Designing a minibinder against lysozyme

What is the target? It is lysozyme, an enzyme that breaks down bacterial cell walls, and the chain used here may be one domain of it.

Target sequence: MIDIEQLKADLRRDEGTRAKPYRDTVGKLTIGVGRNLDDVGLVPGEIELLLSNDTHTVVAALNQHCPWWVELPEPQGRALANMCFNLGVTRLLGFKKMLAALEARQFHTAADEALDSKWARQVKGRATRIAALYRTT

Where does the binder sit? The site is a helical stretch of the target, running from E48 to E71. It offers nonpolar surface (L49, V59, A60, P67, W68, W69, V70), polar side chains (S52, N53, T55, H56, T57, N63, Q64) and an acidic residue at each end, E48 and E71. A good partner has to satisfy all three kinds of surface.

The binder is a minibinder of 84 residues. In this lecture, "the incumbent" means the best design so far, and each variant is built from it and compared with it.

Starting binder sequence: DEREAERRRLYRDFLQSMRNAVELLKKRGFPDSVIRKAAKRSRRLFYRALRAAERGKDGYYATNFALFNIRMYRRAKRLRRRLR

Co-folded model of the target and the binder:
């Protein structure tokens, strides 16, 4: 009967552990401990774990940089979190007029500021949906 | 190891977020007794969830730990309402 923990240790040694994607010896996109992304990819449980981690990161960033966001109505809070997920917190914090408007509960102004951006022109329909959430009464 | 480093990162992020939530509650005029009670409960619930995640198969990210700070804010509002 095999020792699974020893097998994991051997695999970490032999495959390496990589947090960033790389090309293996035959050119396959690979990550982690020898996970072939091209041929294997991710399974549903792994996808859900990544989404959970990424939503935690967004909420933690908003708690840290925009602590007033917890007072937003649900649609506006969800829109802000969605936008933060897409942009990352650093680029989100550059939306100074939008964030000031959200904090002041000037939600139509916040929607206008979100739409008046290079980001909105790049993501198109997503920006329209986020602006609609900001405008929800 | 990597699990312990992740546990420390989650705890650090939780404490920073809780500090920010306490500061917001102070700015909103919440009584200190209400703030301390809500913070104490949030910390206790965070540790319970952390220990449960460590015992589970899904690891630390099965629960969004940052939600404890949002729940802290909501609890403080509830406690303040009962004082009025």

In the starting model, helix 1 of the binder lies along N63, Q64, W68 and E71 through Q16, S17, N20, L24 and R28. A loop brings Y61 and N64 to L49, N53 and H56, and helix 3 brings A66, I70 and Y73 to V59, A60, W69, V70 and E71. Every structure and every verdict below was computed, and none was measured at the bench.

1. Would the binder be predicted to bind better or worse after the mutations Y61F and Y73F? Result: Worse, apparently, so the incumbent stays. Both mutations remove a hydroxyl and keep the ring. In the incumbent, loop residue Y61 rests against the target's L49 and N53, while Y73 on helix 3 lies against V70 and E71 and hydrogen-bonds to E71. In the variant neither phenylalanine is placed with confidence. Phenylalanine cannot make a side-chain hydrogen bond to E71, which may be part of the cost, but the pair does not show which mutation matters more.

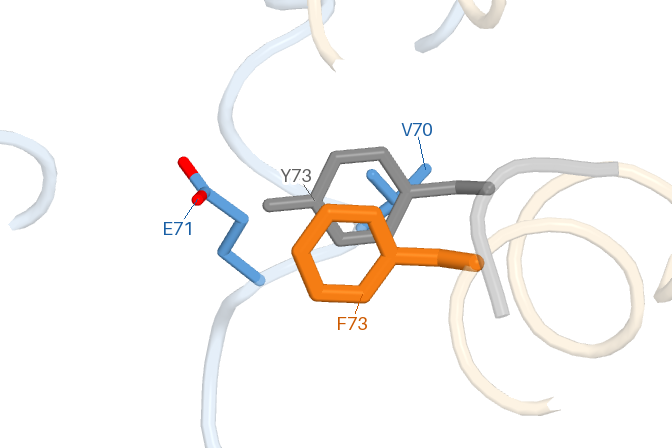
Close-up of the Y73F mutation, with target residues V70 and E71. Only one of the repeated predictions is pictured each time, with dashes for its possible hydrogen bonds; some don't hold up in repeat predictions, and the text doesn't count them.

2. What is the expected binding outcome of N69P? Result: Probably unchanged binding, and the incumbent stays. N69 sits near the start of helix 3, at the margin of the interface, where it only grazes the target's N63. Proline grazes the same residue. Since so little contact is at stake, a similar prediction is no surprise, even though proline is often awkward within a helix.

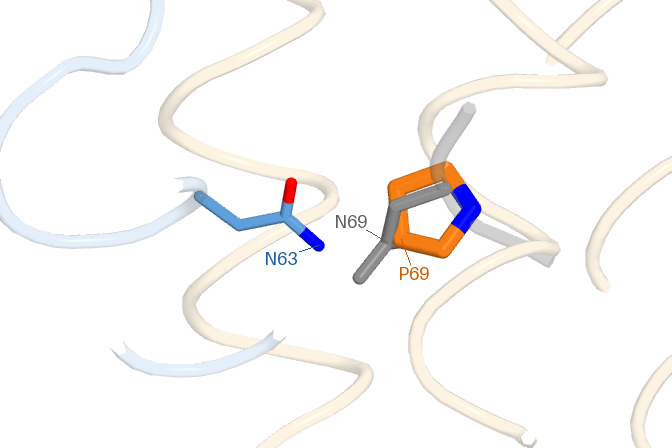
Close-up of the N69P mutation, with target residue N63.

3. Does the Y73R variant retain less predicted affinity for the target than the incumbent? Result: Yes, it is modelled to retain far less, and the incumbent stays. Here position 73 changes alone. Tyrosine covers V70 and hydrogen-bonds to E71; the arginine has no confidently placed contacts. A positive charge near an acidic residue sounds attractive, yet arginine has no aromatic ring to lay against V70, and that is a likely reason for the loss.

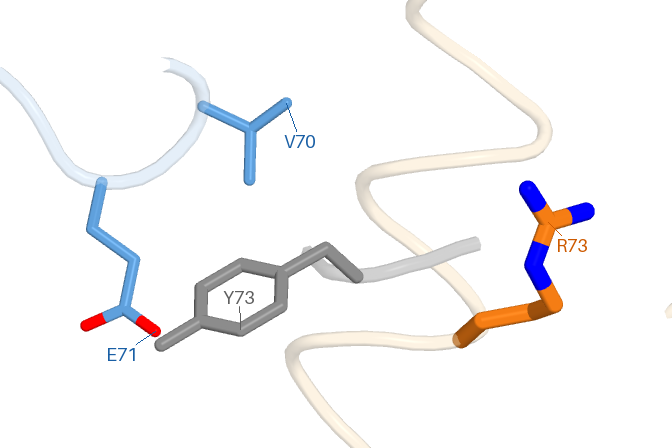
Close-up of the Y73R mutation, with target residues V70 and E71.

4. Would the binder be expected to bind better or worse after R28Q and Y73L together? Result: Far worse, by the prediction, and the incumbent stays. Both binder residues meet the target's E71: R28, on helix 1, through a salt bridge, and Y73 through a hydrogen bond, with further contact to V70. Glutamine has no charge and leucine cannot hydrogen-bond through its side chain, so E71 probably loses much of its support. The model places neither new side chain confidently, and the two effects cannot be separated.

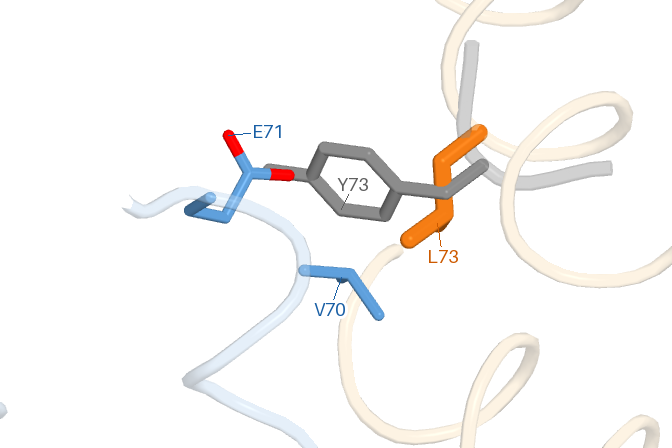
Close-up of the Y73L mutation, with target residues V70 and E71.

5. What is the expected binding outcome of N20A with Y61L? Result: Probably improved binding, and this variant becomes the new incumbent. On helix 1, the N20 side chain hydrogen-bonds to the target backbone at N63 and Q64. Alanine gives that up and rests against P67 instead. In the loop, L61 keeps its contact with N53 but not the one with L49. A small nonpolar side chain suits a proline surface, which may help at position 20, though the gain belongs to the pair and cannot be assigned to either mutation.

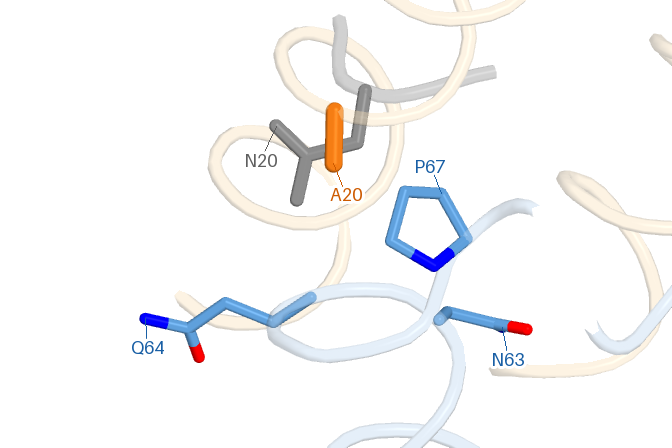
Close-up of the N20A mutation, with target residues N63, Q64 and P67.

6. Does the D13E variant retain less predicted affinity than the incumbent? Result: Yes, it is expected to retain less, and the incumbent stays. D13 is on helix 1 and has only a marginal contact with the target's H56. Glutamate, one carbon longer with the same charge, forms a hydrogen bond to H56. Elsewhere, however, the binder's I70 loses its contact with W69. Perhaps the new polar contact does not repay that nonpolar loss; a hydrogen bond gained is not always a better interface.

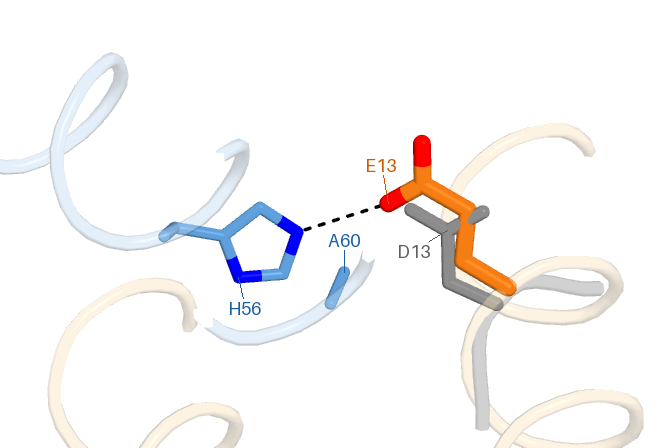
Close-up of the D13E mutation, with target residues H56 and A60.

7. Would the binder be predicted to bind better or worse after R9L, R28A, A66V and N69H? Result: Far worse, apparently, and the incumbent stays. R9 on helix 1 and N69 on helix 3 have only marginal contacts, with N53 and H56 and with N63 respectively. The other two positions do more: R28 forms the salt bridge with E71, and A66 on helix 3 sits against V59 and A60 while its backbone hydrogen-bonds to N63. None of the four replacements is confidently placed. Losing the charge opposite E71 is a plausible contributor, but four simultaneous mutations leave the blame unassigned.

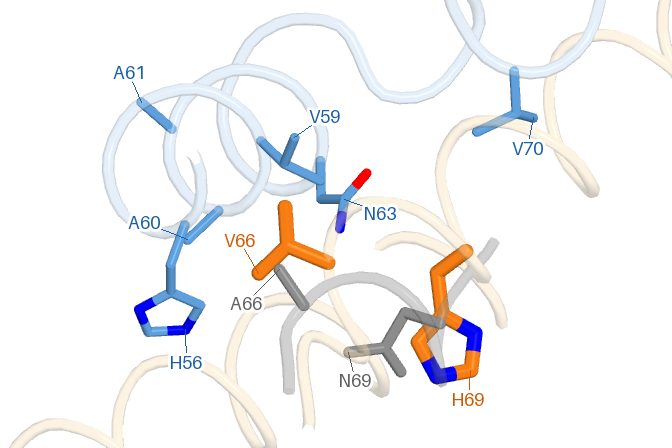
Close-up of the A66V and N69H mutations, the variant laid onto the earlier design's pose, with target residues H56, V59, A60, A61, N63 and V70.

8. What is the expected binding outcome of A21I? Result: Probably improved binding, and the variant becomes the incumbent. This is a single mutation on helix 1. Alanine at position 21 has no lasting contact with the target, whereas isoleucine reaches P67 and V70. A larger nonpolar side chain meeting two nonpolar residues is a straightforward likely reason for the gain.

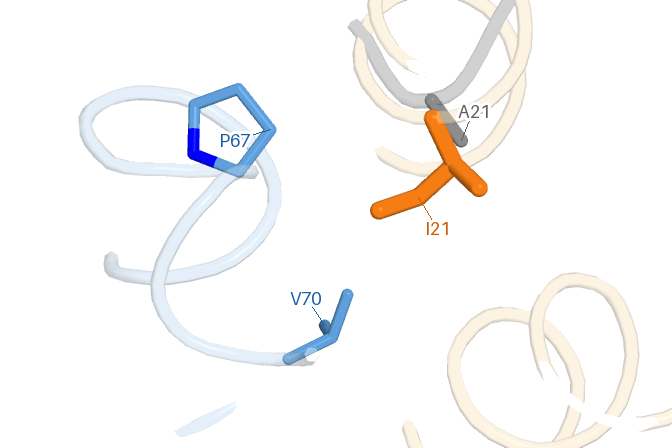
Close-up of the A21I mutation, with target residues P67 and V70.

9. Does the variant with S17T and A66S retain less predicted affinity than the incumbent? Result: Yes, it is modelled to retain less, and the incumbent stays. On helix 1, T17 keeps the contact with N63 that S17 had. On helix 3, S66 touches H56 and V59 but loses A60 and the backbone hydrogen bond to N63. Around them, R28 gains contact with E71, while Q16 loses Q64 and I21 loses V70. Serine's polarity may suit the nonpolar surface at V59 and A60 less well than alanine does, although the two mutations were not tested apart.

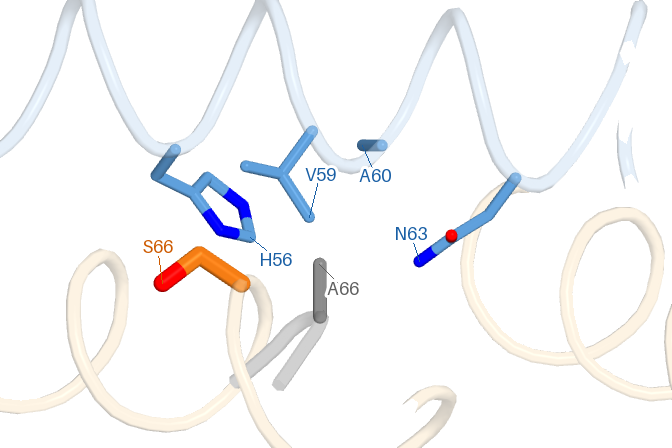
Close-up of the A66S mutation, with target residues H56, V59, A60 and N63.

10. Would the binder be expected to bind better or worse after L24N and F65I? Result: Far worse, by the prediction, and the incumbent stays. L24 on helix 1 touches P67, W68 and E71. Asparagine keeps P67 and hydrogen-bonds to E71, but loses W68. Position 65, at the start of helix 3, has a marginal contact with H56 before and after. Meanwhile I21 exchanges P67 for N63, R28 gains contact with E71, and Y73 loses its hydrogen bond there. Swapping a nonpolar side chain for a polar one beside W68 is a probable part of the cost, but F65I changed at the same time.

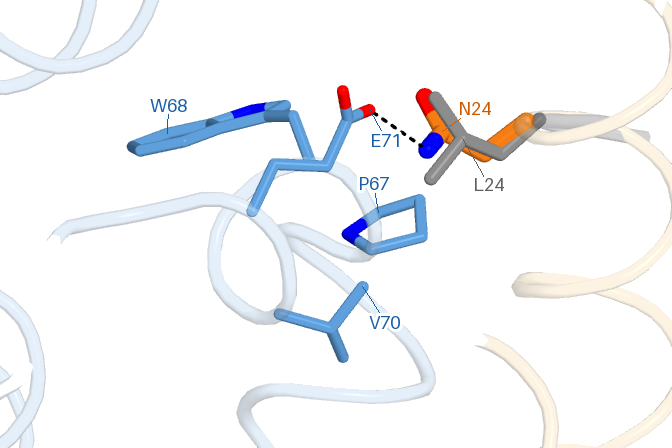
Close-up of the L24N mutation, with target residues P67, W68, V70 and E71.

11. What is the expected binding outcome of F65L? Result: Probably unchanged binding, and the incumbent stays. F65 makes only slight contact with the target's H56, and leucine makes no lasting contact at all. With so little to lose, the similar prediction fits, and it suggests that the ring contributes little here.

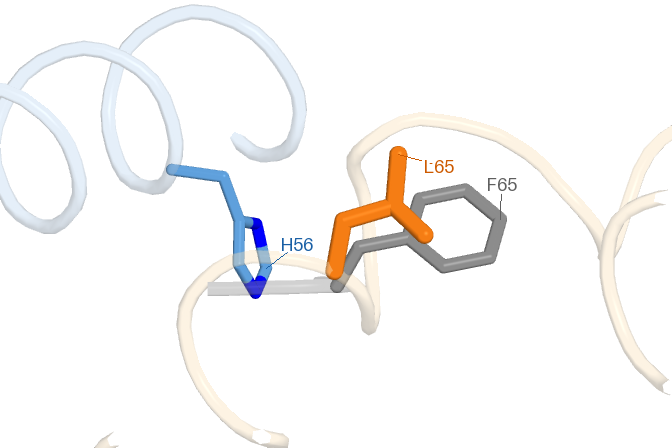
Close-up of the F65L mutation, with target residue H56.

12. Does the E2L variant retain less predicted affinity than the incumbent? Result: No, it is predicted to hold more, and it becomes the new incumbent. E2 lies in the loose stretch ahead of helix 1 and only brushes the target's T17. Leucine has no lasting contact with the target. The contacts therefore do not explain the gain, and it is better to leave the cause open than to invent one.

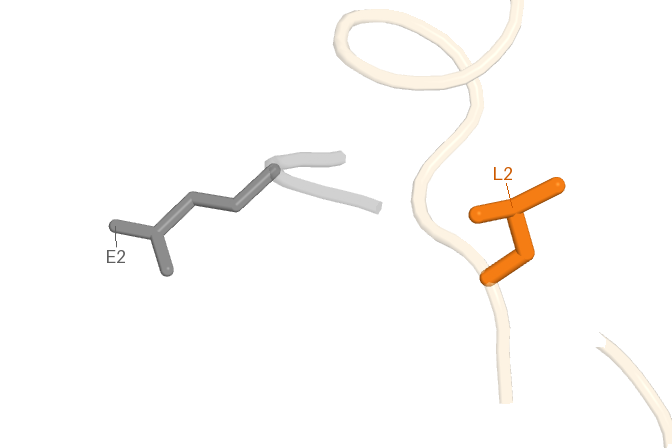
Close-up of the E2L mutation, the old binder laid onto the new pose, with no target residue close enough to be drawn.

13. Would the binder be predicted to bind better or worse after A62D? Result: Neither, it should be similar, and the incumbent stays. Position 62 is in the loop before helix 3, and neither alanine nor aspartate has a lasting contact with the target. The one change is at a distance: the binder's D13 now touches A60. A mutation off the contact surface can easily have little predicted effect, even when it introduces a charge.

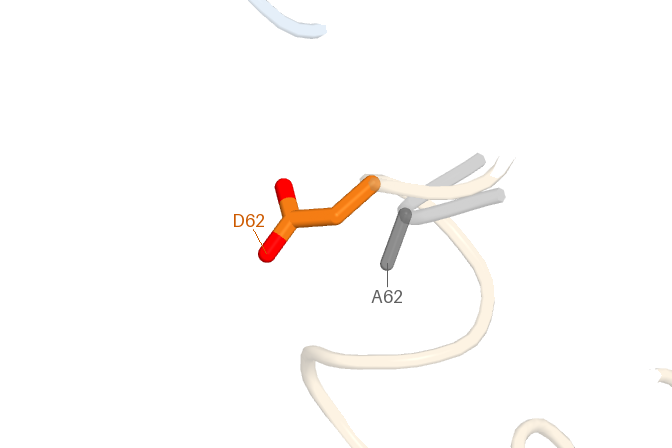
Close-up of the A62D mutation, with no target residue close enough to be drawn.

14. What is the expected binding outcome of K27L? Result: Probably diminished binding, and the incumbent stays. K27, on helix 1, forms a salt bridge with the target's E103, outside the main helical stretch. Leucine has no charge to offer and makes no lasting contact. As this is a single mutation, the lost charge pairing is a reasonable explanation.

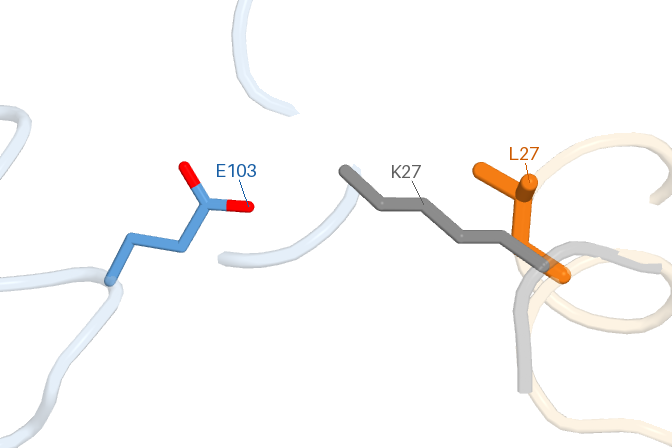
Close-up of the K27L mutation, with target residue E103.

15. Does the variant with K27R and Y73L retain less predicted affinity than the incumbent? Result: Yes, it is expected to retain less, and the incumbent stays. R27 keeps the positive charge but not the salt bridge with E103, and merely grazes P67. L73 still lies against V70 and E71, without tyrosine's hydrogen bond to E71. I21 also shifts, leaving P67 and V70 for N63. Loss of polar pairing with the two glutamates may weaken the variant, but the contributions of the two mutations remain mixed.

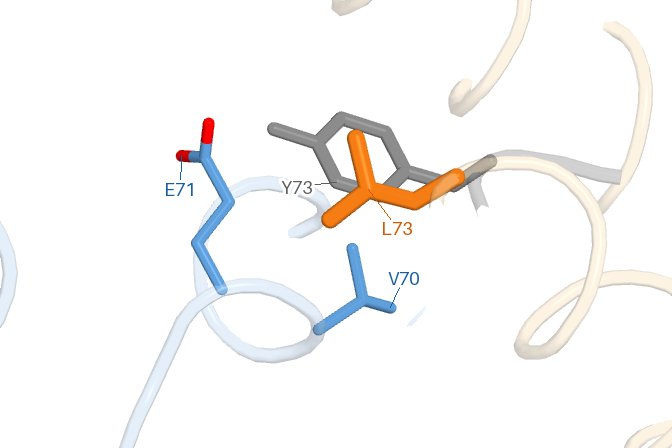
Close-up of the Y73L mutation, with target residues V70 and E71.

16. Would the binder be expected to bind better or worse after R9V, D13R, F65S and Y73F? Result: Worse, apparently, and the incumbent stays. V9 and S65 lose the marginal contacts of their predecessors, and R13 grazes T57 and A60 where D13 grazed H56. F73 still covers V70 and E71 but loses the hydrogen bond to E71. In the loop region, Y60 gains L49 and L67 gains H56, while L61 loses both L49 and N53. The missing hydroxyl at position 73 may again count against the variant, though no single mutation can be held responsible.

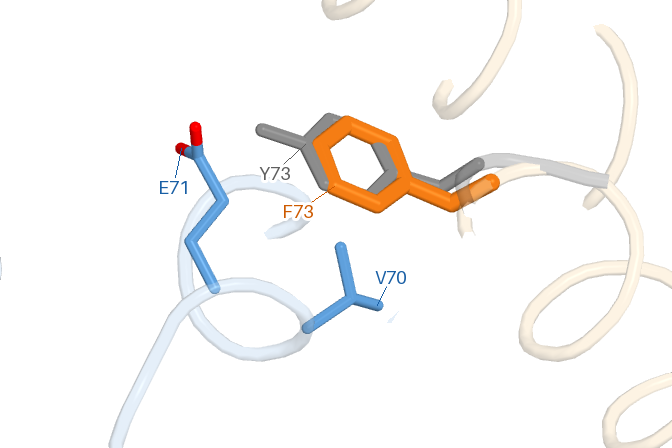
Close-up of the Y73F mutation, with target residues V70 and E71.

17. What is the expected binding outcome of R7K, I70V and R74H? Result: Probably improved binding, and the variant becomes the incumbent. Position 7 has no lasting contact with the target in either form. On helix 3, the binder's I70 touches W69, while the valine that replaces it touches the target's own V70. R74 has no lasting contact, but the H74 side chain hydrogen-bonds to the target backbone at V70. L67 also gains V59. The new polar contact from histidine may help, but the three mutations share the credit.

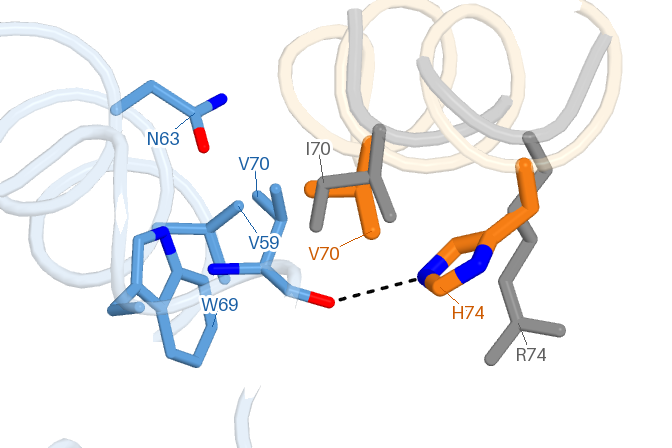
Close-up of the I70V and R74H mutations, with target residues V59, N63, W69 and V70.

18. Does the variant with Q16K, A62D, A66M and N69P retain less predicted affinity than the incumbent? Result: No, it is modelled to hold more, and it becomes the incumbent. K16 still touches Q64, and P69 still grazes N63. D62 gives up alanine's marginal contacts with L49 and S52. M66 keeps H56, V59, A60 and the backbone hydrogen bond to N63. Nearby, S17 gains a hydrogen bond to N63, Y60 gains L49, and I21 trades P67 for N63, while L61 loses N53 and L67 loses V59. Methionine's larger nonpolar side chain may suit the surface at V59 and A60, but the gain belongs to the whole set.

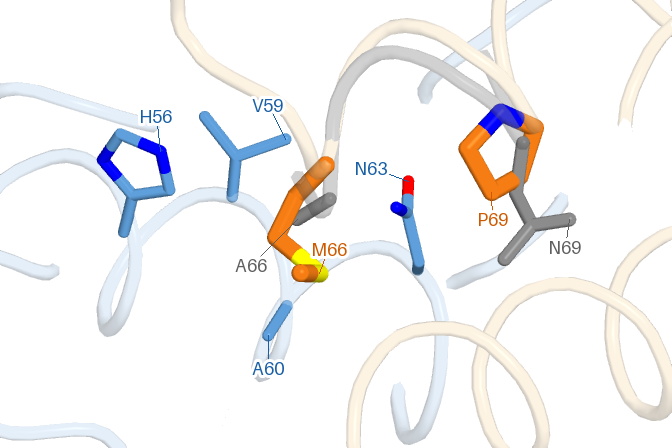
Close-up of the A66M and N69P mutations, with target residues H56, V59, A60 and N63.

This last variant is the best design overall, and it is predicted to bind far better than the starting binder.

Final binder sequence: DLREAEKRRLYRDFLKSMRAIVELLKKRGFPDSVIRKAAKRSRRLFYRALRAAERGKDGYLDTNFMLFPVRMYHRAKRLRRRLR

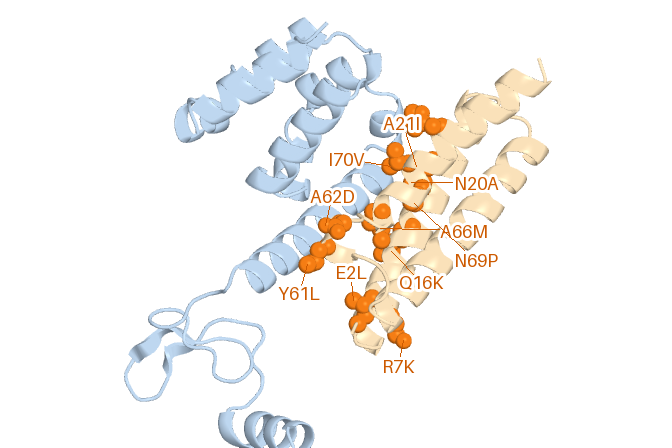
The whole final complex, target pale blue and binder pale orange, with the side chains that differ from the start as orange spheres.

What, then, does this target want from a binder? The predictions favor a nonpolar face on helix 1, with alanine at position 20, isoleucine at 21 and leucine at 24, set against P67, W68, V70 and neighboring N63. Isoleucine at 21 has the clearest support, because it was tested alone; alanine at 20 arrived with another mutation, and the loss at 24 was also seen in a pair.

At the E71 end, they favor tyrosine at position 73, which offers both a ring and a hydrogen bond. Arginine there was far worse alone, and phenylalanine and leucine appeared only in losing combinations. Arginine at 28 supplies the matching positive charge, and both variants that removed it fared far worse, though always with other changes. Lysine at 27 is favored too: leucine alone was worse there, even though the final model does not list its salt bridge with E103 among the main contacts.

On helix 3, position 66 sits against V59 and A60. Methionine belongs to a winning set, while serine and valine belong to losing ones, so neither size nor polarity is settled as a rule. Histidine at 74 can reach the target backbone at V70, again with shared credit. In the loop, Y60, L61 and N64 cover the stretch from E48 to V59, and leucine at 61 came in with a gain.

What should be avoided? The predictions advise against giving up the ring at 73 or the charges at 27 and 28, and against trading nonpolar contact for a lone hydrogen bond, as the longer acid at position 13 may have done. Positions 62, 65 and 69 look more forgiving, since aspartate, leucine and proline respectively made little difference there when tried alone.